The target is a PIN domain-containing protein from a Candidatus Bathyarchaeota archaeon.

Target sequence: MRVLVDTNIFLNVAREEREFLDGSEELLKRIRREEIEGLASCIVLIEIKWALYEKGEFAKADKAVSLIEELVEIAPVDKETAKEAIEIKIRKRLELLDSIHVATAILQEAILVTRDIDIRKRCEDIVTIRTPEEILEEKK

Starting nanobody, numbered sequentially: QVQLVESGGGLVRTGGSLRLSCAASGSNLATARTKWYRQAPGLQREWIATINSDGDTEYASSVEGRFTGSRENEETVYLYLNNLEPEDTAVYYCEVIELFSFGSYWGQGTQVTVSS

A model of the two together, with the target as the first chain:
């Protein structure tokens, strides 16, 4: 099983968000144990560092970037990905960064792991979308 | 390599107070989550408190209102034990969970004994 992990999953853990922490953290543990093959777009590194930096959590921001690079394979936003992303943005009316995650998941043949219901509603016809809890149920 | 040392345990009378400390080397507690547990003789280890990396705290109902956790700095977390009762007698442990669960480390424990 290959998964592309959206930024919000990493933030669930880094911000210690009680509602989502357990499921997101367990998914990342399975990826670290190589029970699930994990990928992320390189955009995740930008998004997570800025989200934590903006809150003044500078040491955590730097740590998060280095650990994500160790935990998952980082997929680039190359020409093919950029072209696919803009077509998805236009066709599905997504935010630009969300369309990059969707495009990357399609081209990497990975399940997109996110909690964003708008992405799911608009894109479930072109990519498999799951929450961490759904992934964990399927791996039982 | 992360090393954890609990300290501050001892013998106190009912109603007394103690300050436990968890000292970490090789980890940055500003990026890690710290949990406190206790284990009374013959019982299973019981979670009692969590101190998140941002300083937010959570407590088990058995200690809420009496115990207070705080992160002092990047290397030290405290647990203040107030209004101690004989049932609080246990070995107290800290666990440090690094970001994204890259490591989970335990100290050796510190004994707290509450006499009537």
């Amino acid at each position: 099983m290959r998964v592309l992990v959206d930024t919000n999953i990493f933030l669930n853990v880094a911000r210690e968000e009680r509602e989502f922490l357990d499921g997101s953290e367990e998914l990342l543990k399975r990826i670290r144990r190589e029970e699930i093959e994990g990928l992320a777009s390189c955009i995740v590194l930008i998004e997570i560092k800025w989200a934590l930096y903006e809150k003044g959590e500078f040491a955590k921001a730097d740590k998060a970037v280095s650990l994500i690079e160790e935990l998952v394979e980082i997929a680039p936003v190359d020409k093919e990905t950029a072209k696919e992303a803009i077509e998805i943005k236009i066709r599905k009316r997504l935010e630009l960064l969300d369309s990059i995650h969707v495009a990357t998941a399609i081209l990497q043949e990975a399940i997109l792991v996110t909690r964003d219901i708008d992405i799911r509603k608009r894109c479930e016809d072109i990519v498999t979308i799951r929450t961490p809890e759904e992934i964990l149920e399927e791996k039982k | 390599q992360v090393q954890l040392v609990e300290s501050g345990g001892g013998l106190v009378r009912t109603g007394g107070s103690l300050r436990l400390s968890c000292a970490a080397s090789g980890s940055n507690l500003a990026t890690a989550r710290t949990k406190w547990y206790r284990q009374a003789p013959g019982l299973q280890r019981e979670w009692i408190a969590t101190i998140n990396s941002d300083g937010d705290t959570e407590y088990a109902s058995s200690v809420e209102g009496r115990f207070t956790g705080s992160r002092e700095n990047e290397e030290t977390v405290y647990l203040y034990l107030n209004n101690l009762e004989p049932e609080d007698t246990a070995v107290y442990y800290c666990e440090v969970i690094e970001l994204f669960s890259f490591g989970s480390y335990w100290g050796q424990g510190t004994q707290v004994t509450v006499s009537s």

All structures and effects on binding below are computed predictions, not measurements.

The first variant is T31Q in the binder's CDR1, where Thr31 rests against the target's Ala59 and Lys60. It scores below the starting design, which remains the template. Gln31 cannot be placed reliably, so the contacts offer no explanation.

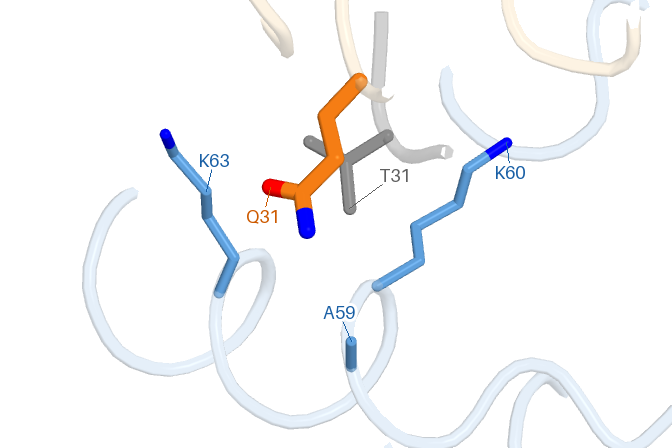
T31Q beside target Ala59, Lys60 and Lys63, with the old side chain in gray, the new one in orange and target residues in blue. The close-ups each come from a single predicted structure, whose polar contacts are dashed; the text follows the consensus of the predictions, so the two can differ.

N52F replaces a CDR2 asparagine that lies against Glu16 in a target loop. This variant ranks higher and becomes the template. Phe52 keeps the Glu16 contact and also reaches target Arg18, so the ring probably helps by covering the aliphatic stems of these charged residues. Shifts elsewhere may count too: binder Arg33 gains a salt bridge to Glu16 and Thr31 a hydrogen bond to target Lys63, while binder Leu99 and Ser101 give up some contacts.

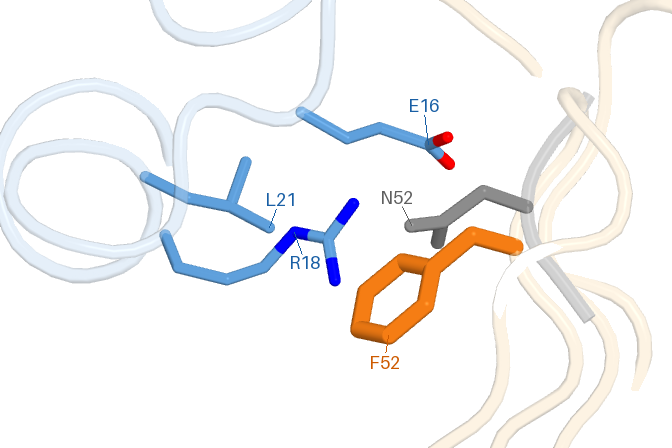
N52F with target Glu16, Arg18 and Leu21.

With Phe52 in place, S101E alters a CDR3 serine whose backbone hydrogen-bonds to target Arg32. The ranking hardly moves, and serine stays. Glu101 keeps that bond, as expected of a main-chain interaction, and touches target Leu67, but its charge finds no salt-bridge partner.

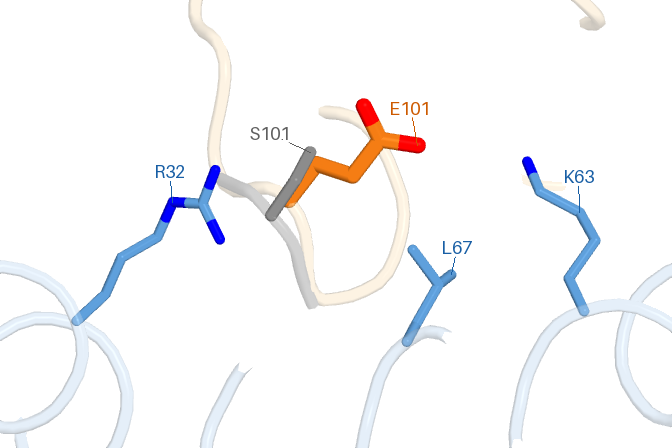
S101E with target Arg32, Lys63 and Leu67.

F52I swaps the ring lying against target Glu16 and Arg18 for a branched aliphatic side chain. It scores below the template. Ile52 still meets Glu16 but no longer packs against Arg18, although the backbone of binder Thr57 picks up a hydrogen bond there. Hydrophobicity alone seems insufficient without the reach and flat face of a ring.

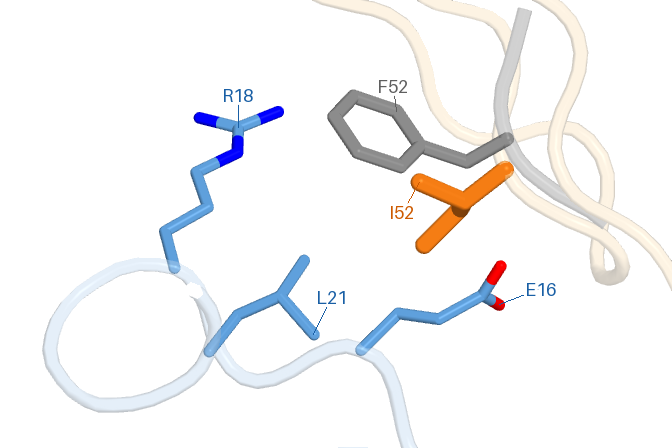
F52I with target Glu16, Arg18 and Leu21.

D56E lengthens a CDR2 aspartate that leans on target Arg18 and forms a salt bridge with it. The variant ranks about level with the template and is not kept. Glu56 only grazes Arg18, which suggests that the bridge contributes little.

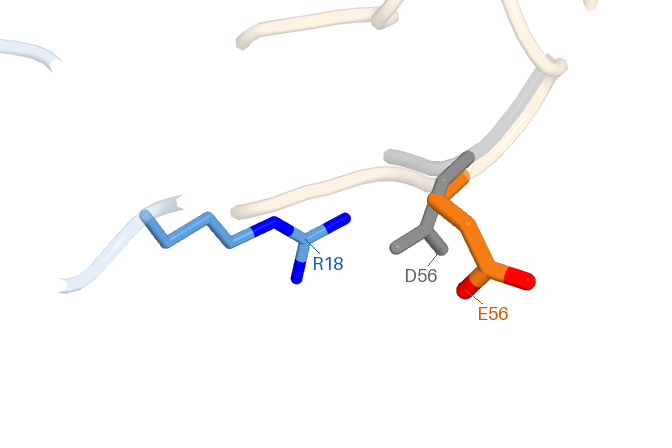
D56E beside target Arg18.

S53R changes a CDR2 serine that hydrogen-bonds to target Glu16 and Lys60 through its side chain, and to Glu16 through its backbone. The result ranks lower. Arg53 keeps the backbone bond, forms a salt bridge with Glu16 and bonds to the backbone of target Ala14. However, the Lys60 bond is gone, and binder Thr31 loses its packing against target Ala59, Lys60 and Lys63. The long cation may disturb more than its new interactions repay.

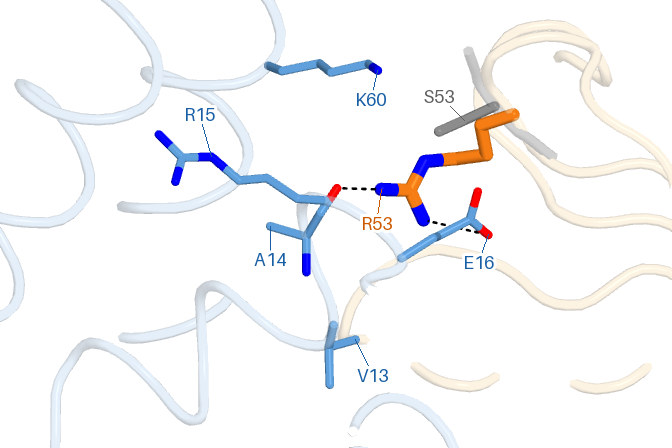
S53R with target Ala14, Glu16 and Lys60.

In CDR3, L99S replaces a leucine nestled against target Ala14, Lys60 and Leu67. This one scores below the template. Ser99 makes only glancing contact with target Val13, Ala14 and Leu67, so a small polar group apparently leaves this nonpolar surface poorly covered.

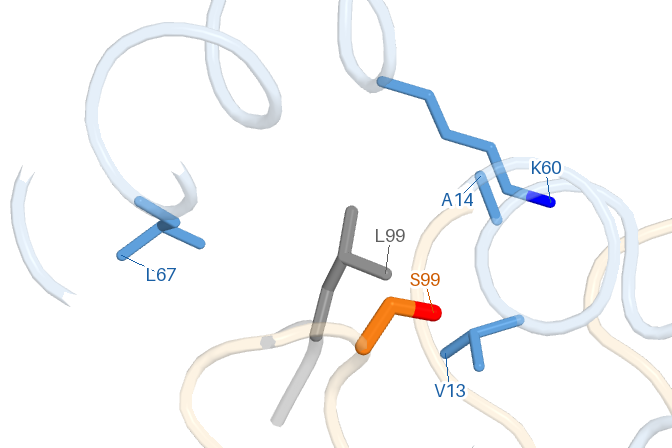
L99S with target Val13, Ala14, Lys60 and Leu67.

L99P puts proline in place of the same leucine, with its contacts to target Ala14, Lys60 and Leu67. It also ranks lower. Pro99 skims the surface much as serine does, and binder Thr31 loses contacts, though binder Glu98 gains a salt bridge to target Lys63. Proline may constrain the loop, but lost leucine packing is the simpler explanation for both variants.

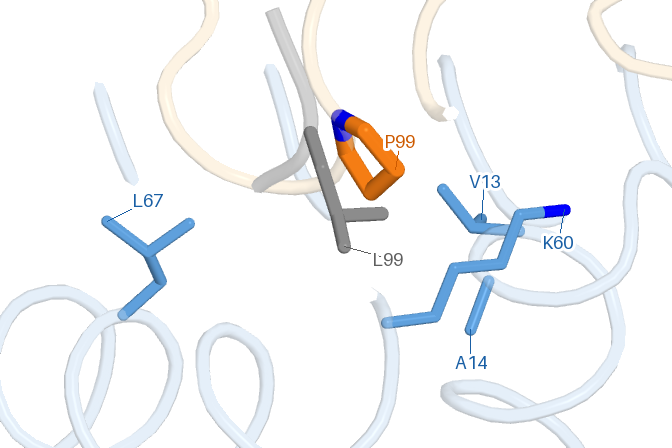
L99P with target Val13, Ala14, Lys60 and Leu67.

Back in CDR2, S53Y places an aromatic residue where serine hydrogen-bonds to target Glu16 and Lys60. The variant scores below the template. Tyr53 lies against target Ala14 and Glu16 and retains the backbone bond, but the side-chain hydrogen bonds disappear. Together with S53R, this suggests that a compact, well-placed hydroxyl suits the site better than added bulk.

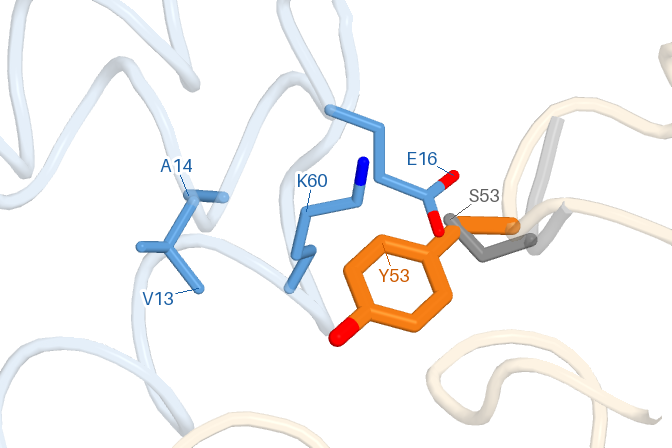
S53Y with target Val13, Ala14, Glu16 and Lys60.

R33H replaces the CDR1 arginine that forms salt bridges with target Glu16 and Glu25 while resting on Leu21. It ranks far lower. There is no dependable placement for His33, so the reason has to be inferred from what is removed. Histidine is shorter and mostly uncharged at neutral pH, making it an unlikely link between those acidic side chains.

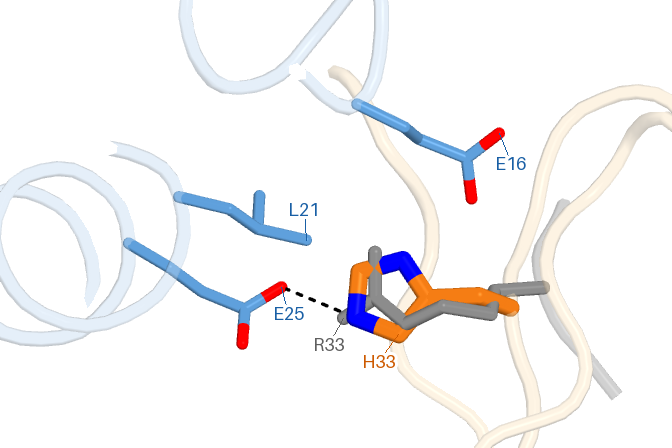
R33H with target Glu16, Leu21 and Glu25.

F52Y adds a hydroxyl to the ring that covers target Glu16 and Arg18. The two designs score about the same, and the template keeps phenylalanine. Tyr52 touches the same residues, and binder Asp54 gains a salt bridge to Arg18. Since both aromatics fare better than asparagine or isoleucine, the ring looks like the useful feature.

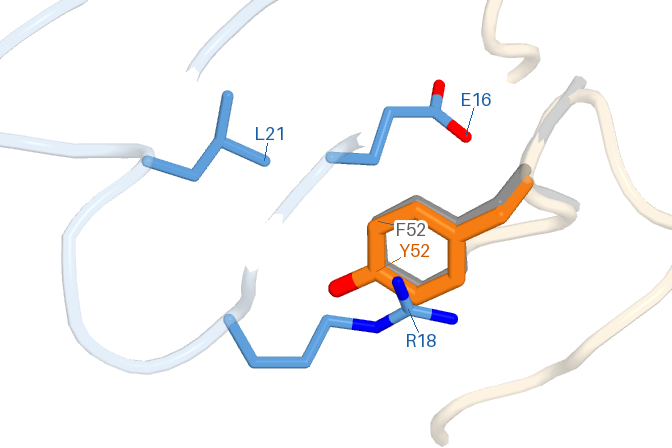
F52Y with target Glu16, Arg18 and Leu21.

D56Q substitutes a neutral amide for the aspartate paired with target Arg18. The ranking is essentially unchanged, so Asp56 remains. Gln56 makes a hydrogen bond to Arg18 in place of the salt bridge. As with D56E, the ion pair appears dispensable, perhaps because water competes for these charges.

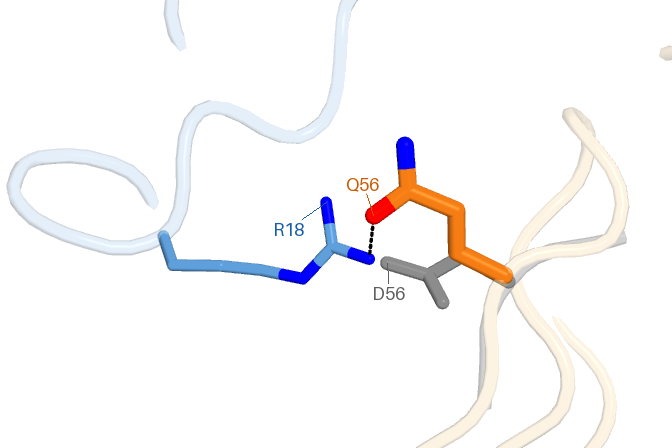
D56Q beside target Arg18.

Further along CDR2, E58N changes a glutamate that only brushes target Arg18 in the template. It scores on a par with the template and is set aside. Asn58 is just as marginal a contact, so there is probably little to gain or lose from this swap.

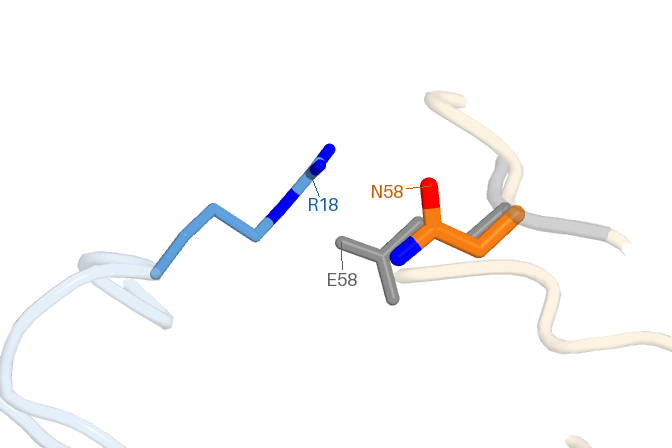
E58N beside target Arg18.

F100A removes a CDR3 ring surrounded by target Phe10, Val13, Ala14, Leu28, Ile48, Ala64, Leu67 and Ile68. The variant scores far below the template. Where Ala100 sits is uncertain, but a methyl group could hardly fill this hydrophobic pocket between helices. Phe100 is most likely a central anchor.

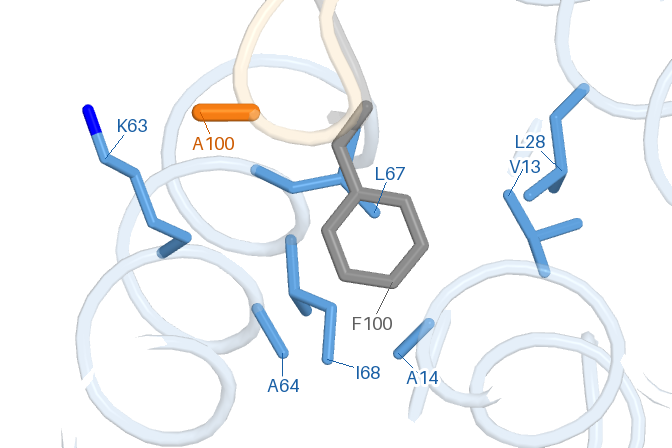
F100A with target Val13, Ala14, Leu28, Ala64, Leu67 and Ile68.

D54V replaces a CDR2 aspartate that sits near the like charge of target Glu16. It ranks neither clearly higher nor lower, and is not carried forward. Val54 touches target Arg15 and makes a backbone hydrogen bond to Glu16, while binder Thr31 loses its bond to target Lys63. Either the repulsion is mild, or the gains and losses cancel.

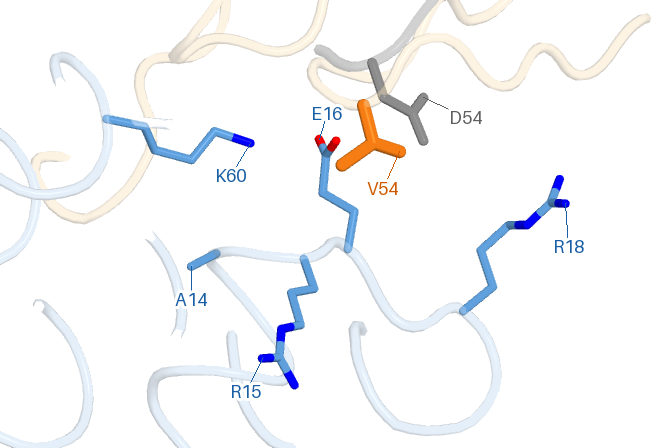
D54V with target Arg15, Glu16 and Arg18.

F102A trims a CDR3 phenylalanine that, in the template, lies across target Val13, Glu25, Leu28 and Lys29. It scores above the template and takes its place. Ala102 touches target Leu67, and binder Ser101 regains a hydrogen bond to target Glu25. Binder Leu99 recovers its packing against target Lys63 and Ala64 while leaving Lys60. The smaller residue may let the loop settle better around Phe100. The removed ring touches a different set of residues in the starting design, which hints that it has no well-defined seat.

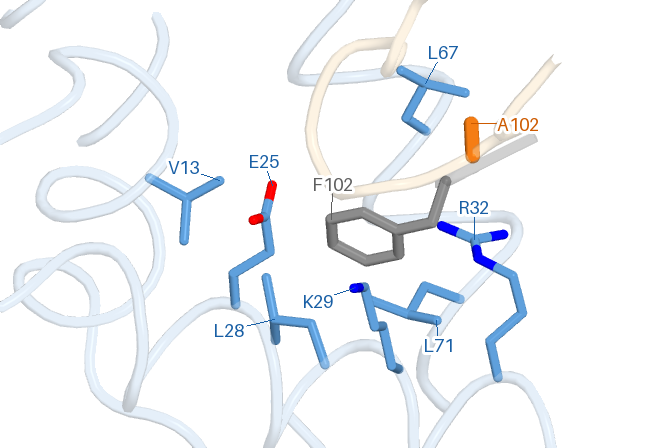
F102A with target Val13, Glu25, Leu28, Lys29 and Leu67.

The best design overall carries N52F and F102A. It ranks far higher than the starting nanobody, although its interface is predicted with only moderate confidence.

Final sequence: QVQLVESGGGLVRTGGSLRLSCAASGSNLATARTKWYRQAPGLQREWIATIFSDGDTEYASSVEGRFTGSRENEETVYLYLNNLEPEDTAVYYCEVIELFSAGSYWGQGTQVTVSS

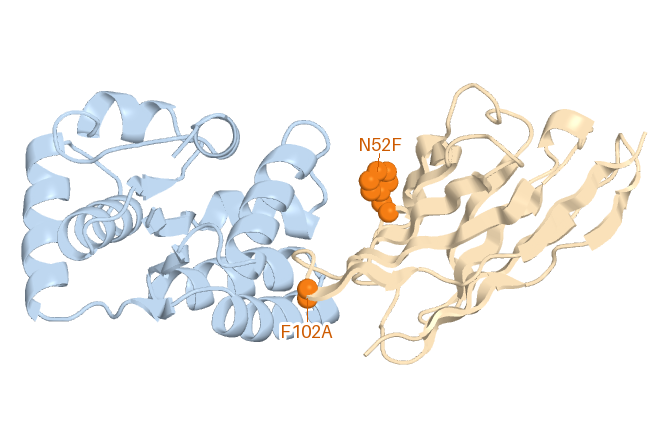
The final complex, with the target in pale blue, the binder in pale orange, and the N52F and F102A side chains as orange spheres.

For this target, the predictions favor a hydrophobic CDR3 anchor: phenylalanine at binder position 100 to fill the pocket between helices, and leucine at 99 to cover the surface beside it. At 102 they prefer alanine to another large ring. In CDR1 they favor Arg33, linking target Glu16 and Glu25, and threonine over glutamine at 31. Against the target loop bearing Glu16 and Arg18, they favor phenylalanine or tyrosine at 52 and a small hydrogen-bonding serine at 53.

The replacements tried at binder positions 54, 56, 58 and 101 make little difference to predicted binding. What the predictions argue against is shrinking 99 or 100, giving up the long positive side chain at 33, losing the ring at 52, or adding bulk at 53, even when that bulk brings new contacts.